Replacements in a minibinder against a dinitrogenase iron-molybdenum cofactor biosynthesis protein

The target was a bacterial dinitrogenase iron-molybdenum cofactor biosynthesis domain-containing protein.

Target sequence: MKQNQKIAIPTNEGMLWPHFGKAPQVTIVIVEEGQIKESVIKQSPEHEHGAMPRFLAAEGCTDVVCGGLGQGAVQMLAELGIEVHAGAPALPVDQVLAMYLDDTIEYGDGSCHHDGCGGHHHHHE

Starting minibinder: GEEEEEEEFQELLRMMRRFSARNYERGDANFFEIIQRKYLRVLKKLKSSGGSSRPFRILSNMYRFHEIQYENFMEKKKKKKQQ

This is the structural model for those sequences.
């Protein structure tokens, strides 16, 4: 486990949102020397192609813990130097973060599921 | 025993899920003060049964996260009063 991280978790109302690019908010957590030092909730950018990955990079995030996302988003995050932890359960953010830091989170399928990442609804983005 | 500890852990998780869904909108520091005693009681019981167990580690991380949220809220409240 990295000792220093700036972790982004796409959220809605304190819950991990299952669709990476559609989350209305991002919970950003700063970890220094293995300890949580700061937490803030930011409003997400407009839902445009590449907007969320660029937003996370602009915020200086090193890691993202998320549900489903498309391969385009995975590639973009990798190019921006952000490590992706996909397939996290849609649970309250405090539980997800706690399991992530303990390195015992059980990841499921991290690929995009219907409507959130790459369905017909998204071709206008 | 271990079953009782797991049930208390799961009950606290259910309580926190309901709390998180509502209290992010309100930002009320009093709610953390109300649940803090339950956190510490459960942590104490888990610690005496083996303080390196997964339930103890998970709950400790959750407590730390909420403690930071509380500290942030109290700092904002203090700055607002100074203005």
């Amino acid at each position: 486990m990295k000792q220093n991280q700036k972790i982004a978790i796409p959220t809605n109302e304190g819950m991990l949102w299952p669709h990476f690019g559609k989350a209305p908010q991002v919970t950003i957590v700063i970890v220094e020397e293995g300890q949580i030092k700061e937490s803030v909730i930011k409003q997400s950018p407009e839902h445009e192609h590449g907007a969320m990955p660029r937003f996370l990079a602009a915020e200086g995030c090193t890691d993202v813990v998320c549900g489903g996302l498309g391969q385009g988003a995975v590639q973009m995050l990798a190019e921006l130097g952000i490590e992706v932890h996909a397939g996290a359960p849609a649970l309250p953010v405090d539980q997800v973060l706690a399991m992530y830091l303990d390195d015992t989170i059980e990841y499921g399928d991290g690929s995009c599921h219907h409507d959130g990442c790459g369905g017909h609804h998204h071709h206008h983005e | 025993g271990e079953e009782e500890e797991e049930e208390e852990f799961q009950e606290l998780l259910r309580m926190m899920r309901r709390f998180s869904a509502r209290n992010y909108e309100r930002g009320d520091a009093n709610f953390f003060e109300i649940i803090q005693r339950k956190y510490l009681r459960v942590l104490k019981k888990l610690k005496s049964s083996g303080g390196s167990s997964r339930p103890f580690r998970i709950l400790s991380n959750m407590y730390r996260f909420h403690e930071i949220q509380y500290e942030n809220f109290m700092e904002k409240k203090k700055k607002k009063k100074q203005q």

Every structure and outcome here was a computed prediction, and none was measured in a lab.

Round 1. The Arg17→His variant was predicted to gain affinity over the starting design. In the binder's first helix, Arg17 had rested against target Pro92, and histidine kept that contact. Elsewhere, the backbone of binder Leu13 gained a hydrogen bond to target Gln95 and binder Ile68 reached target Ser39, while binder His66 stopped resting against target Asp94. A compact ring may have suited the proline better than a long, flexible chain. His17 was carried forward.

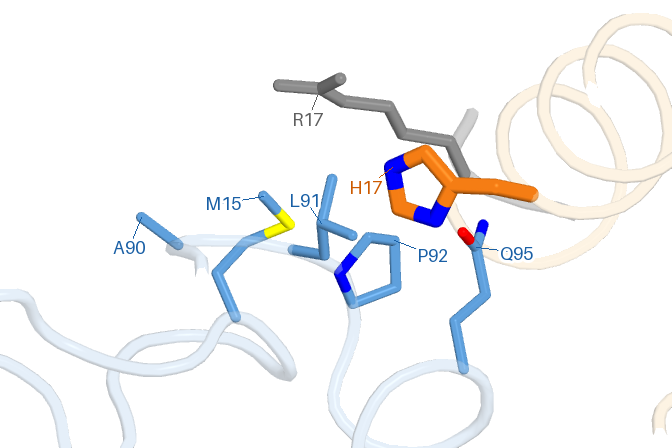
Arg17→His near target Met15, Pro92 and Gln95, with the old side chain in gray, the new one in orange and target residues in blue. Only one of the repeated predictions is pictured each time, with dashes for its possible hydrogen bonds; the text goes by what most predictions agree on, which may be fewer bonds.

Round 2. Ser20→Asn + Ile58→Val + Gln69→Asn seemed to hurt predicted binding badly relative to the best design so far. In the third helix, Ile58 had covered target Ala98, Met99 and Asp102, but the shorter valine reached only Asp102. Nearby, binder Asn61 lost its hydrogen bond to the target's Ala98 backbone, and the Leu13 bond also went. Asn69 preserved glutamine's hydrogen bond to target Ser39, and Asn20 added contacts with target Gly14 and Asp94. Thinner packing against the target helix may have outweighed those additions, though no replacement was isolated. None was kept.

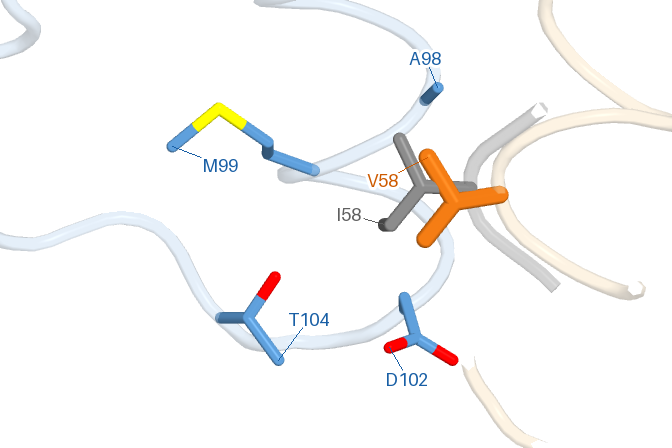
Ile58→Val beside target Ala98, Met99, Asp102 and Thr104.

Round 3. Predicted affinity after Ile58→Val + Met62→Ile + Ile68→Tyr stood far below that of the best design so far. The variant could not be placed reliably on the target, so its contacts were unknown. All of these positions had been part of the third helix's binding face: Ile58 at target Ala98, Met99 and Asp102, Met62 at target Asp94 and Gln95, and Ile68 along the target strand from Lys37 to Ser39. Shortening the first two while enlarging the last may have spoiled the fit. The set was dropped.

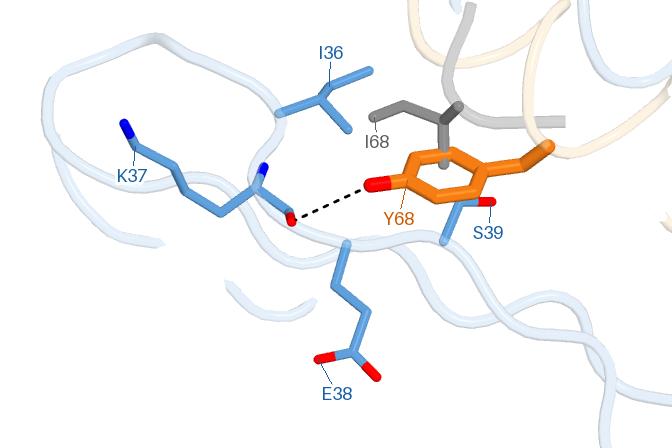
Ile68→Tyr beside target Ile36, Lys37, Glu38 and Ser39.

Round 4. Variant Glu25→Arg + Asn61→Tyr + Glu71→Arg behaved as an improved binder in the prediction. Asn61 had touched target Ala98 and hydrogen-bonded to its backbone, whereas tyrosine gave up the bond and spread across Ala98, Leu101 and Asp102. Glu71 had made no lasting contact, but Arg71 formed a salt bridge with target Glu38 and a hydrogen bond to the Lys37 backbone. Position 25 stayed out of contact. A broader nonpolar surface and a complementary charge were both plausible contributors, and their shares could not be separated. All three replacements were carried forward.

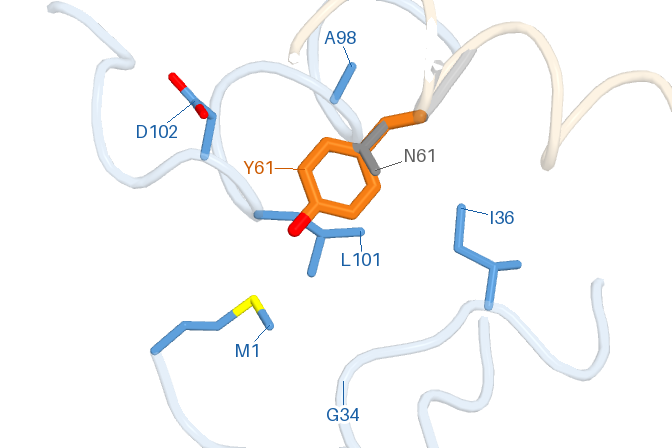
Asn61→Tyr among target Ile36, Ala98, Leu101 and Asp102.

Round 5. The Phe65→Met variant was predicted to lose much of the affinity of the best design so far. From the third helix, Phe65 had sat against target Val93, Asp94 and Leu97. Methionine held on to Asp94 and Leu97 and touched Ser39, but missed Val93. Binder Leu13 and Arg54 also lost their hydrogen bonds to target Gln95 and the Thr104 backbone, respectively, while binder Asn72 gained one to target Glu38. This partly hydrophobic patch apparently needed a broad, rigid ring more than a flexible chain. Phe65 stayed.

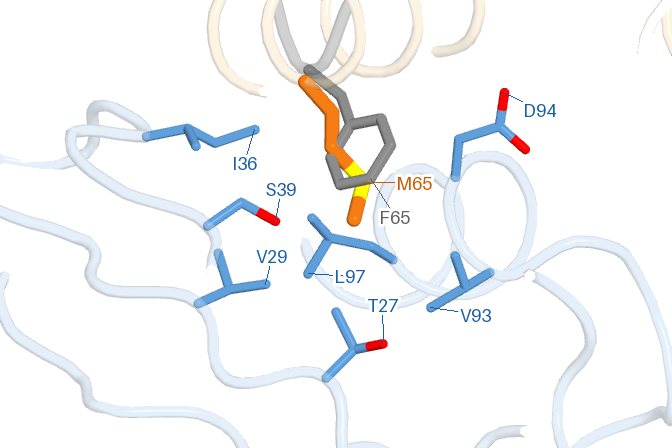
Phe65→Met near target Ser39, Val93, Asp94 and Leu97.

Round 6. Met62→Leu + Ile68→Tyr + Gln69→Thr appeared to do serious harm to predicted binding. No trustworthy bound arrangement emerged. Previously, Met62 had lain against target Asp94 and Gln95, Ile68 had followed the target strand, and Gln69 had hydrogen-bonded to Ser39 on that strand. Tyr68 was shared with round 3, which hinted that a large ring fitted poorly there, but both rounds also altered Met62, so the cause stayed open. The replacements were discarded.

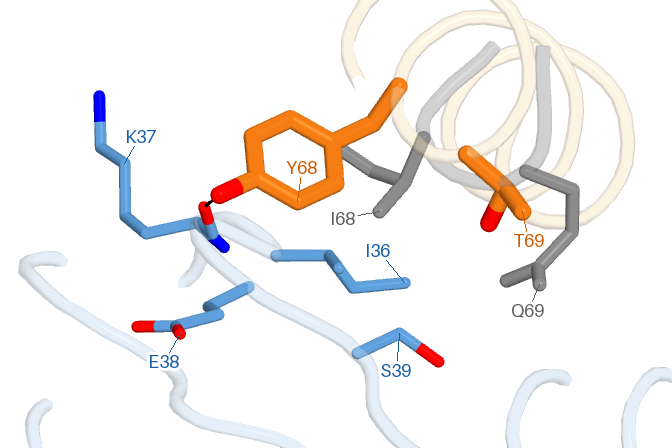
Ile68→Tyr and Gln69→Thr by target Ile36, Lys37, Glu38 and Ser39.

Round 7. After Leu13→Asp + Tyr39→Leu, computed affinity stood well below that of the best design so far. Leu13, in the first helix, had leaned on target Gln95 and hydrogen-bonded to it through the backbone. Aspartate made a hydrogen bond to Gln95 but lost the packing. In the binder's second helix, Tyr39 had only grazed target Asp94, and leucine made no persistent contact. Binder Arg54 again lost its bond to the target's Thr104 backbone. A polar bond may have been a poor substitute for leucine's nonpolar surface, although the change at 39 could also have mattered. Neither was kept.

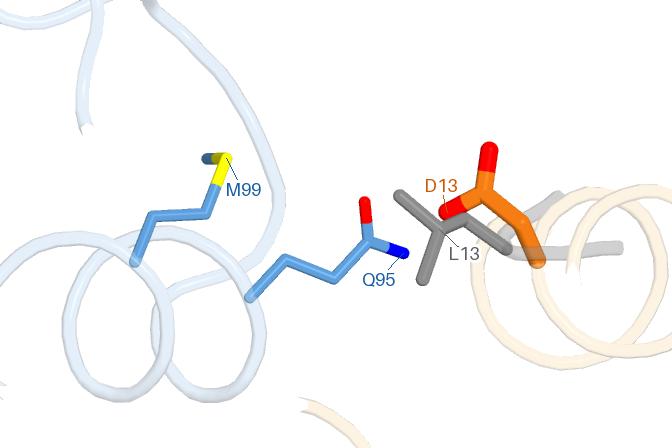
Leu13→Asp near target Gln95 and Met99.

Round 8. Variant Leu13→Phe + Arg54→Tyr + Tyr61→Lys was modelled as a severely compromised binder. Its position on the target was too uncertain for contacts to be read. The replacements removed the leucine at target Gln95, the arginine that had hydrogen-bonded to the side chain and backbone of target Thr104, and the ring covering target Ala98, Leu101 and Asp102. Disturbing these neighboring sites together probably left too little support, and the set was rejected.

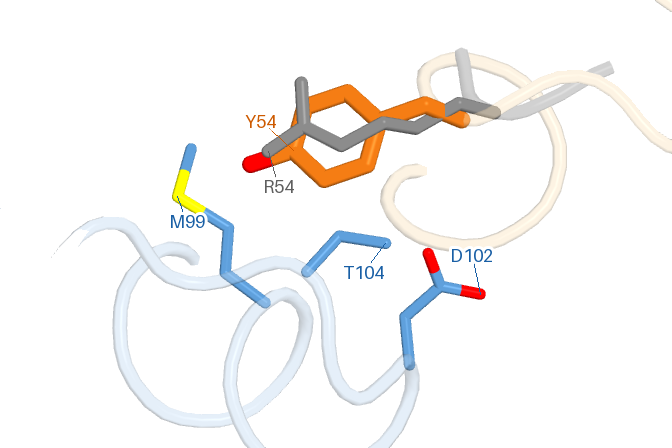
Arg54→Tyr near target Met99, Asp102 and Thr104, with the variant laid onto the earlier design's pose.

Round 9. The Leu13→Ile + Ile68→Met variant was expected to lose a great deal of affinity. Ile13 only brushed target Gln95 and lacked the backbone hydrogen bond seen with leucine. Met68 kept isoleucine's contacts with target Lys37 and Glu38 but no longer reached Ser39. Both replacements preserved hydrophobic character, which suggested that shape mattered at one or both sites. Isoleucine branches closer to the backbone than leucine and presents a different surface from a helix. Leu13 and Ile68 remained.

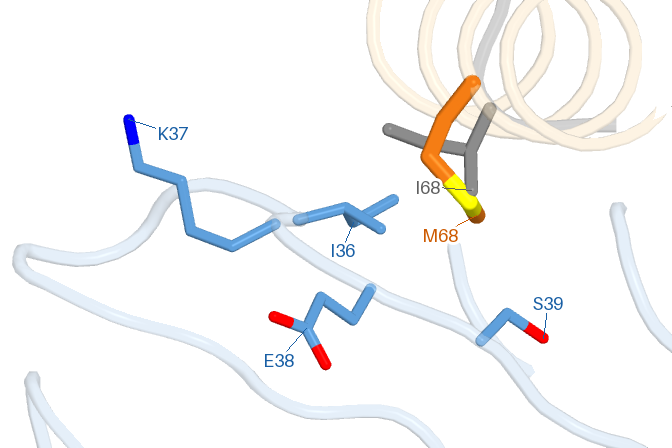
Ile68→Met alongside target Ile36, Lys37, Glu38 and Ser39.

Round 10. Leu13→Gln looked very damaging to predicted binding. Glutamine still lay against target Gln95, but the backbone hydrogen bond to that residue disappeared, as did the bond from binder Arg54 to the target's Thr104 backbone. As a lone replacement, it showed that the prediction was sensitive to position 13 itself. Touching Gln95 was evidently not enough, and leucine's branched, nonpolar tip may have helped seat the binder. Glutamine was not adopted.

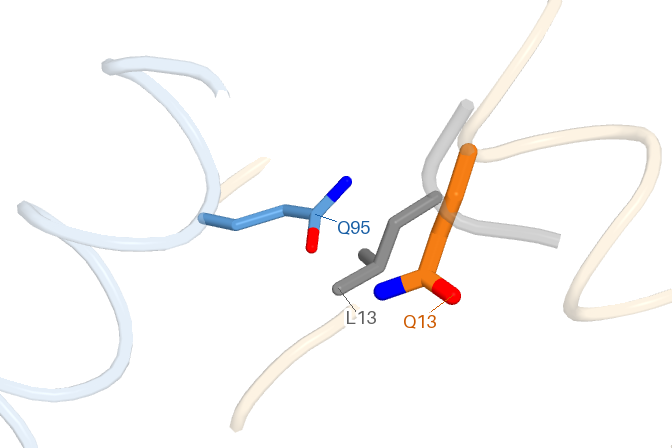
Leu13→Gln beside target Gln95, with the old binder laid onto the new pose.

Round 11. Modelled affinity after Arg54→Val + Ile58→Tyr + Arg64→Leu stood below that of the best design so far. Val54 lost arginine's hold on target Thr104. Tyr58 kept the contacts with target Ala98 and Met99 but traded Asp102 for Gln95, and binder Leu13 lost its own contacts with Gln95, perhaps displaced by the ring. Leu64 still touched target Ile36 and removed a positive charge close to target Lys37, but gave up arginine's hydrogen bond to the Ile36 backbone. Any relief of repulsion apparently did not cover the combined losses. The set was not kept.

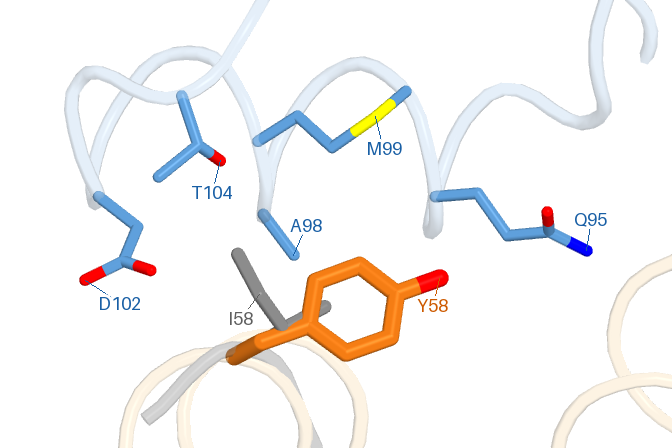
Ile58→Tyr near target Gln95, Ala98, Met99 and Asp102.

Round 12. Variant Leu13→Tyr behaved as a much weaker binder in the prediction. The larger side chain reached target Pro92 as well as Gln95, yet the backbone hydrogen bond to Gln95 was lost, along with binder Arg54's bond to the target's Thr104 backbone. As with glutamine, the effect extended beyond the replaced residue, suggesting a shift in how the binder sat. Leu13 was retained.

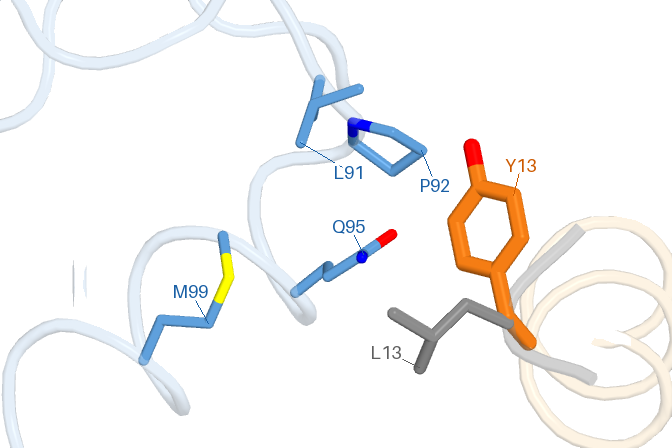
Leu13→Tyr next to target Leu91, Pro92, Gln95 and Met99.

Round 13. The His17→Met variant was computed to lose affinity by a wide margin. Methionine met target Pro92 just as histidine had, and the only contact lost was the bond from binder Arg54 to the target's Thr104 backbone. The local contacts did not explain so large a drop. Together with round 1, it suggested that a compact ring suited this loop proline better than a flexible chain, whether charged or nonpolar. His17 stayed.

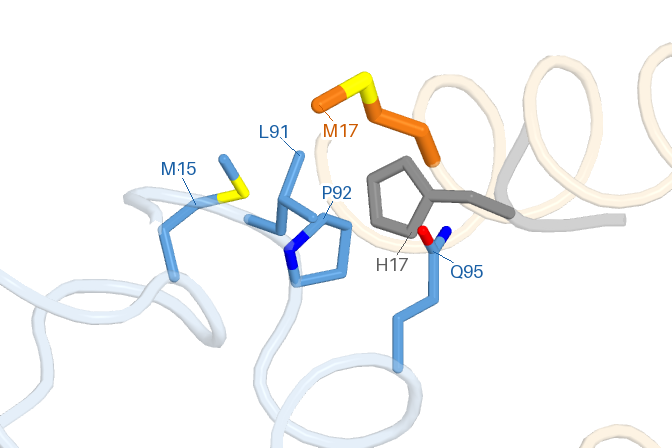
His17→Met near target Met15, Leu91, Pro92 and Gln95.

Round 14. Leu13→Ile + Arg54→Tyr + Phe65→Ser seemed to weaken predicted binding sharply. The variant had no dependable placement on the target. Serine was probably too small and polar to replace the ring against target Val93 and Leu97, consistent with round 5. The residues that had engaged target Gln95 and Thr104 were changed at the same time, however, so the loss could not be assigned to one site. Nothing was carried forward.

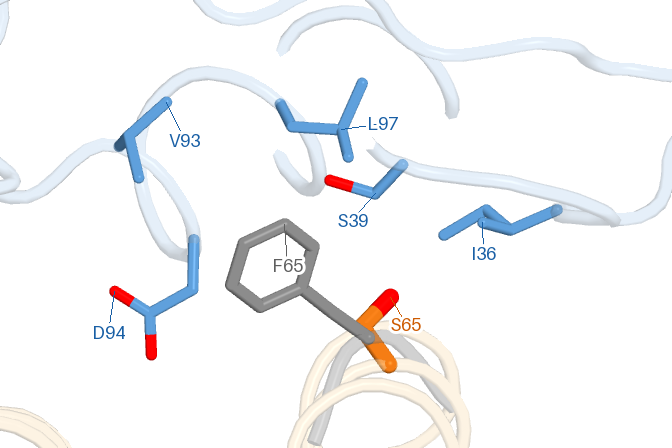
Phe65→Ser by target Ser39, Val93, Asp94 and Leu97, with the variant laid onto the earlier design's pose.

Round 15. Predicted affinity after Asn23→Thr + Tyr24→Gln stood above that of the best design so far. Neither of these first-helix positions made a lasting target contact before or after the change. Tyr24 had touched target Gly14, Ile41 and Val93 in the starting design, but no longer did so by this round. The contacts therefore did not account for the gain. An effect on the binder's own helix, or the removal of an unused aromatic ring, was possible but unconfirmed. Both replacements were carried forward.

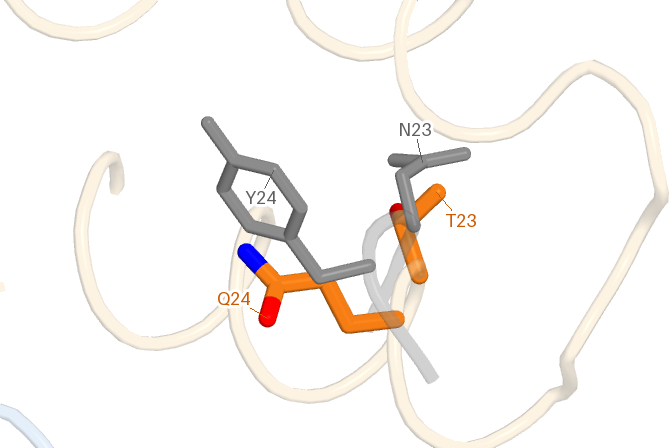
Tyr24→Gln and Asn23→Thr, with no target residue close enough to be drawn.

Round 16. Variant Arg18→Glu + Ala21→Leu was modelled as a binder roughly equivalent to the best design so far. Both positions lay in the first helix, and neither the old nor the new side chains engaged the target consistently. That probably explained why a charge reversal and added bulk were tolerated together. With no clear gain, the pair was not adopted.

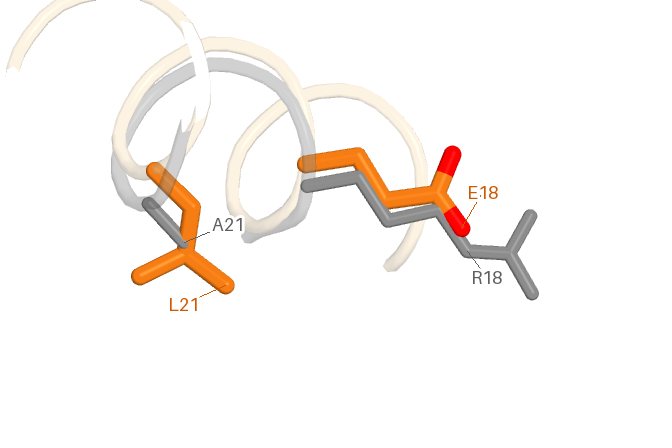
Arg18→Glu and Ala21→Leu, with no target residue near enough to be shown.

Round 17. The Arg54→Glu variant was predicted to suffer a large loss of affinity. Arginine had rested on target Thr104 and hydrogen-bonded to its side chain and backbone. Glutamate did none of this and placed a negative charge near target Asp102. Binder Ile68 also lost target Ser39, while binder His17 and His66 picked up contacts with target Met15 and Asp94, respectively. Repulsion on top of lost bonds might explain why this fared worse than the neutral Val54 of round 11, although that variant carried other replacements. Arg54 was kept.

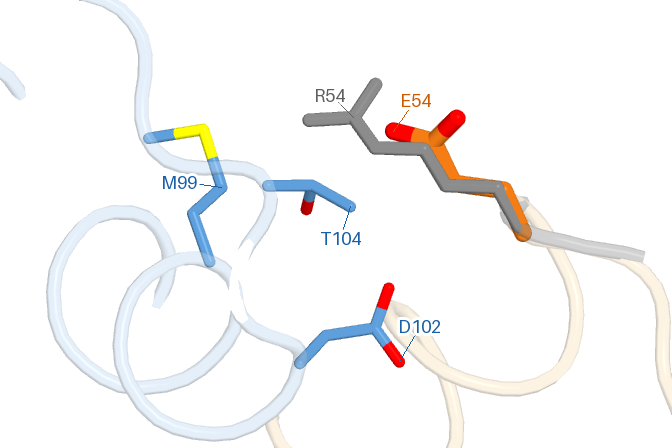
Arg54→Glu near target Met99, Asp102 and Thr104.

Round 18. Phe65→Gln + His66→Tyr appeared to hurt predicted binding severely. No reliable complex was obtained. Phe65 had been bridging target Ser39 on the strand and Val93, Asp94 and Leu97 on the helix, whereas His66 had no persistent contact. Exchanging the ring for a polar amide was the likelier cause, given round 5, but Tyr66 was not tested alone. Both were dropped.

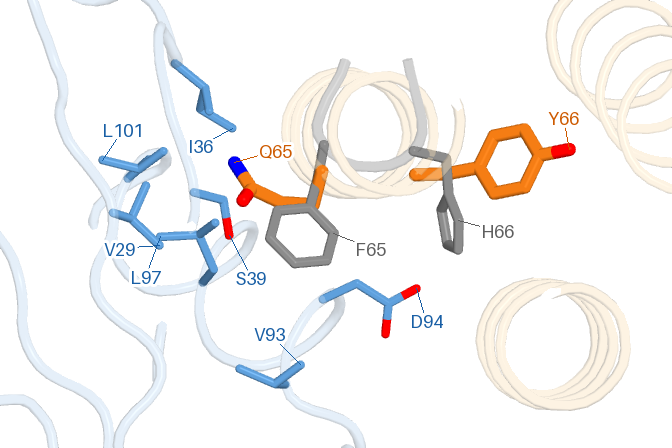
Phe65→Gln near target Ser39, Val93, Asp94 and Leu97, with the variant laid onto the earlier design's pose.

The best design overall came from round 15 and carried Arg17→His + Asn23→Thr + Tyr24→Gln + Glu25→Arg + Asn61→Tyr + Glu71→Arg. It was predicted to bind far better than the starting design, with a confidently modelled interface.

Final sequence: GEEEEEEEFQELLRMMHRFSARTQRRGDANFFEIIQRKYLRVLKKLKSSGGSSRPFRILSYMYRFHEIQYRNFMEKKKKKKQQ

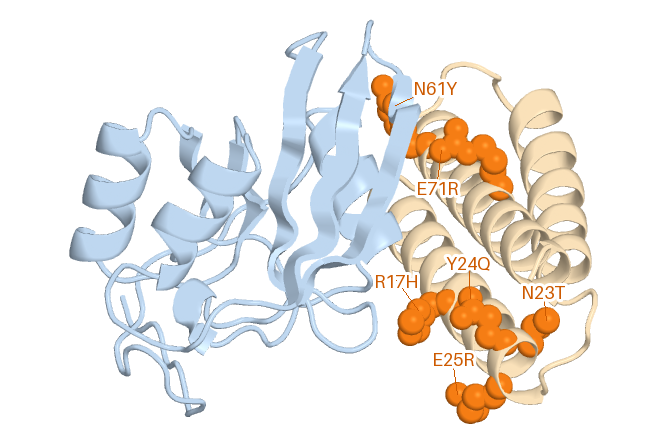
The whole final complex, with the target in pale blue, the binder in pale orange and the side chains that differ from the start as orange spheres.

The predictions favored a binder whose third helix covered both the target helix from Val93 to Asp102 and the strand from Ile36 to Ser39. Against the target helix, they favored nonpolar surface: the ring of Phe65 at Val93 and Leu97, Ile58 at Ala98 and Met99, Tyr61 at Ala98 and Leu101, and Met62 at Asp94 and Gln95. Around this, they favored positive side chains near the target's acidic residues, with Arg54 bonded to Thr104, Arg57 paired with Asp102 and Arg71 with Glu38. Binder Ile68 lay along the strand, held alongside hydrogen bonds from Arg64, Gln69 and Asn72. In the first helix, the preference was for leucine at 13 against target Gln95 and histidine at 17 against target Pro92.

Single replacements supported Leu13, His17, Arg54 and Phe65 most directly, while the other choices rested on combined changes or modelled contacts alone. The predictions disfavored a negative charge near target Asp102, loss of the ring at binder position 65, and polar or bulkier residues at binder position 13. Even swaps between similar hydrophobic side chains fared poorly at the interface, so the target appeared to want a matching shape as much as matching chemistry.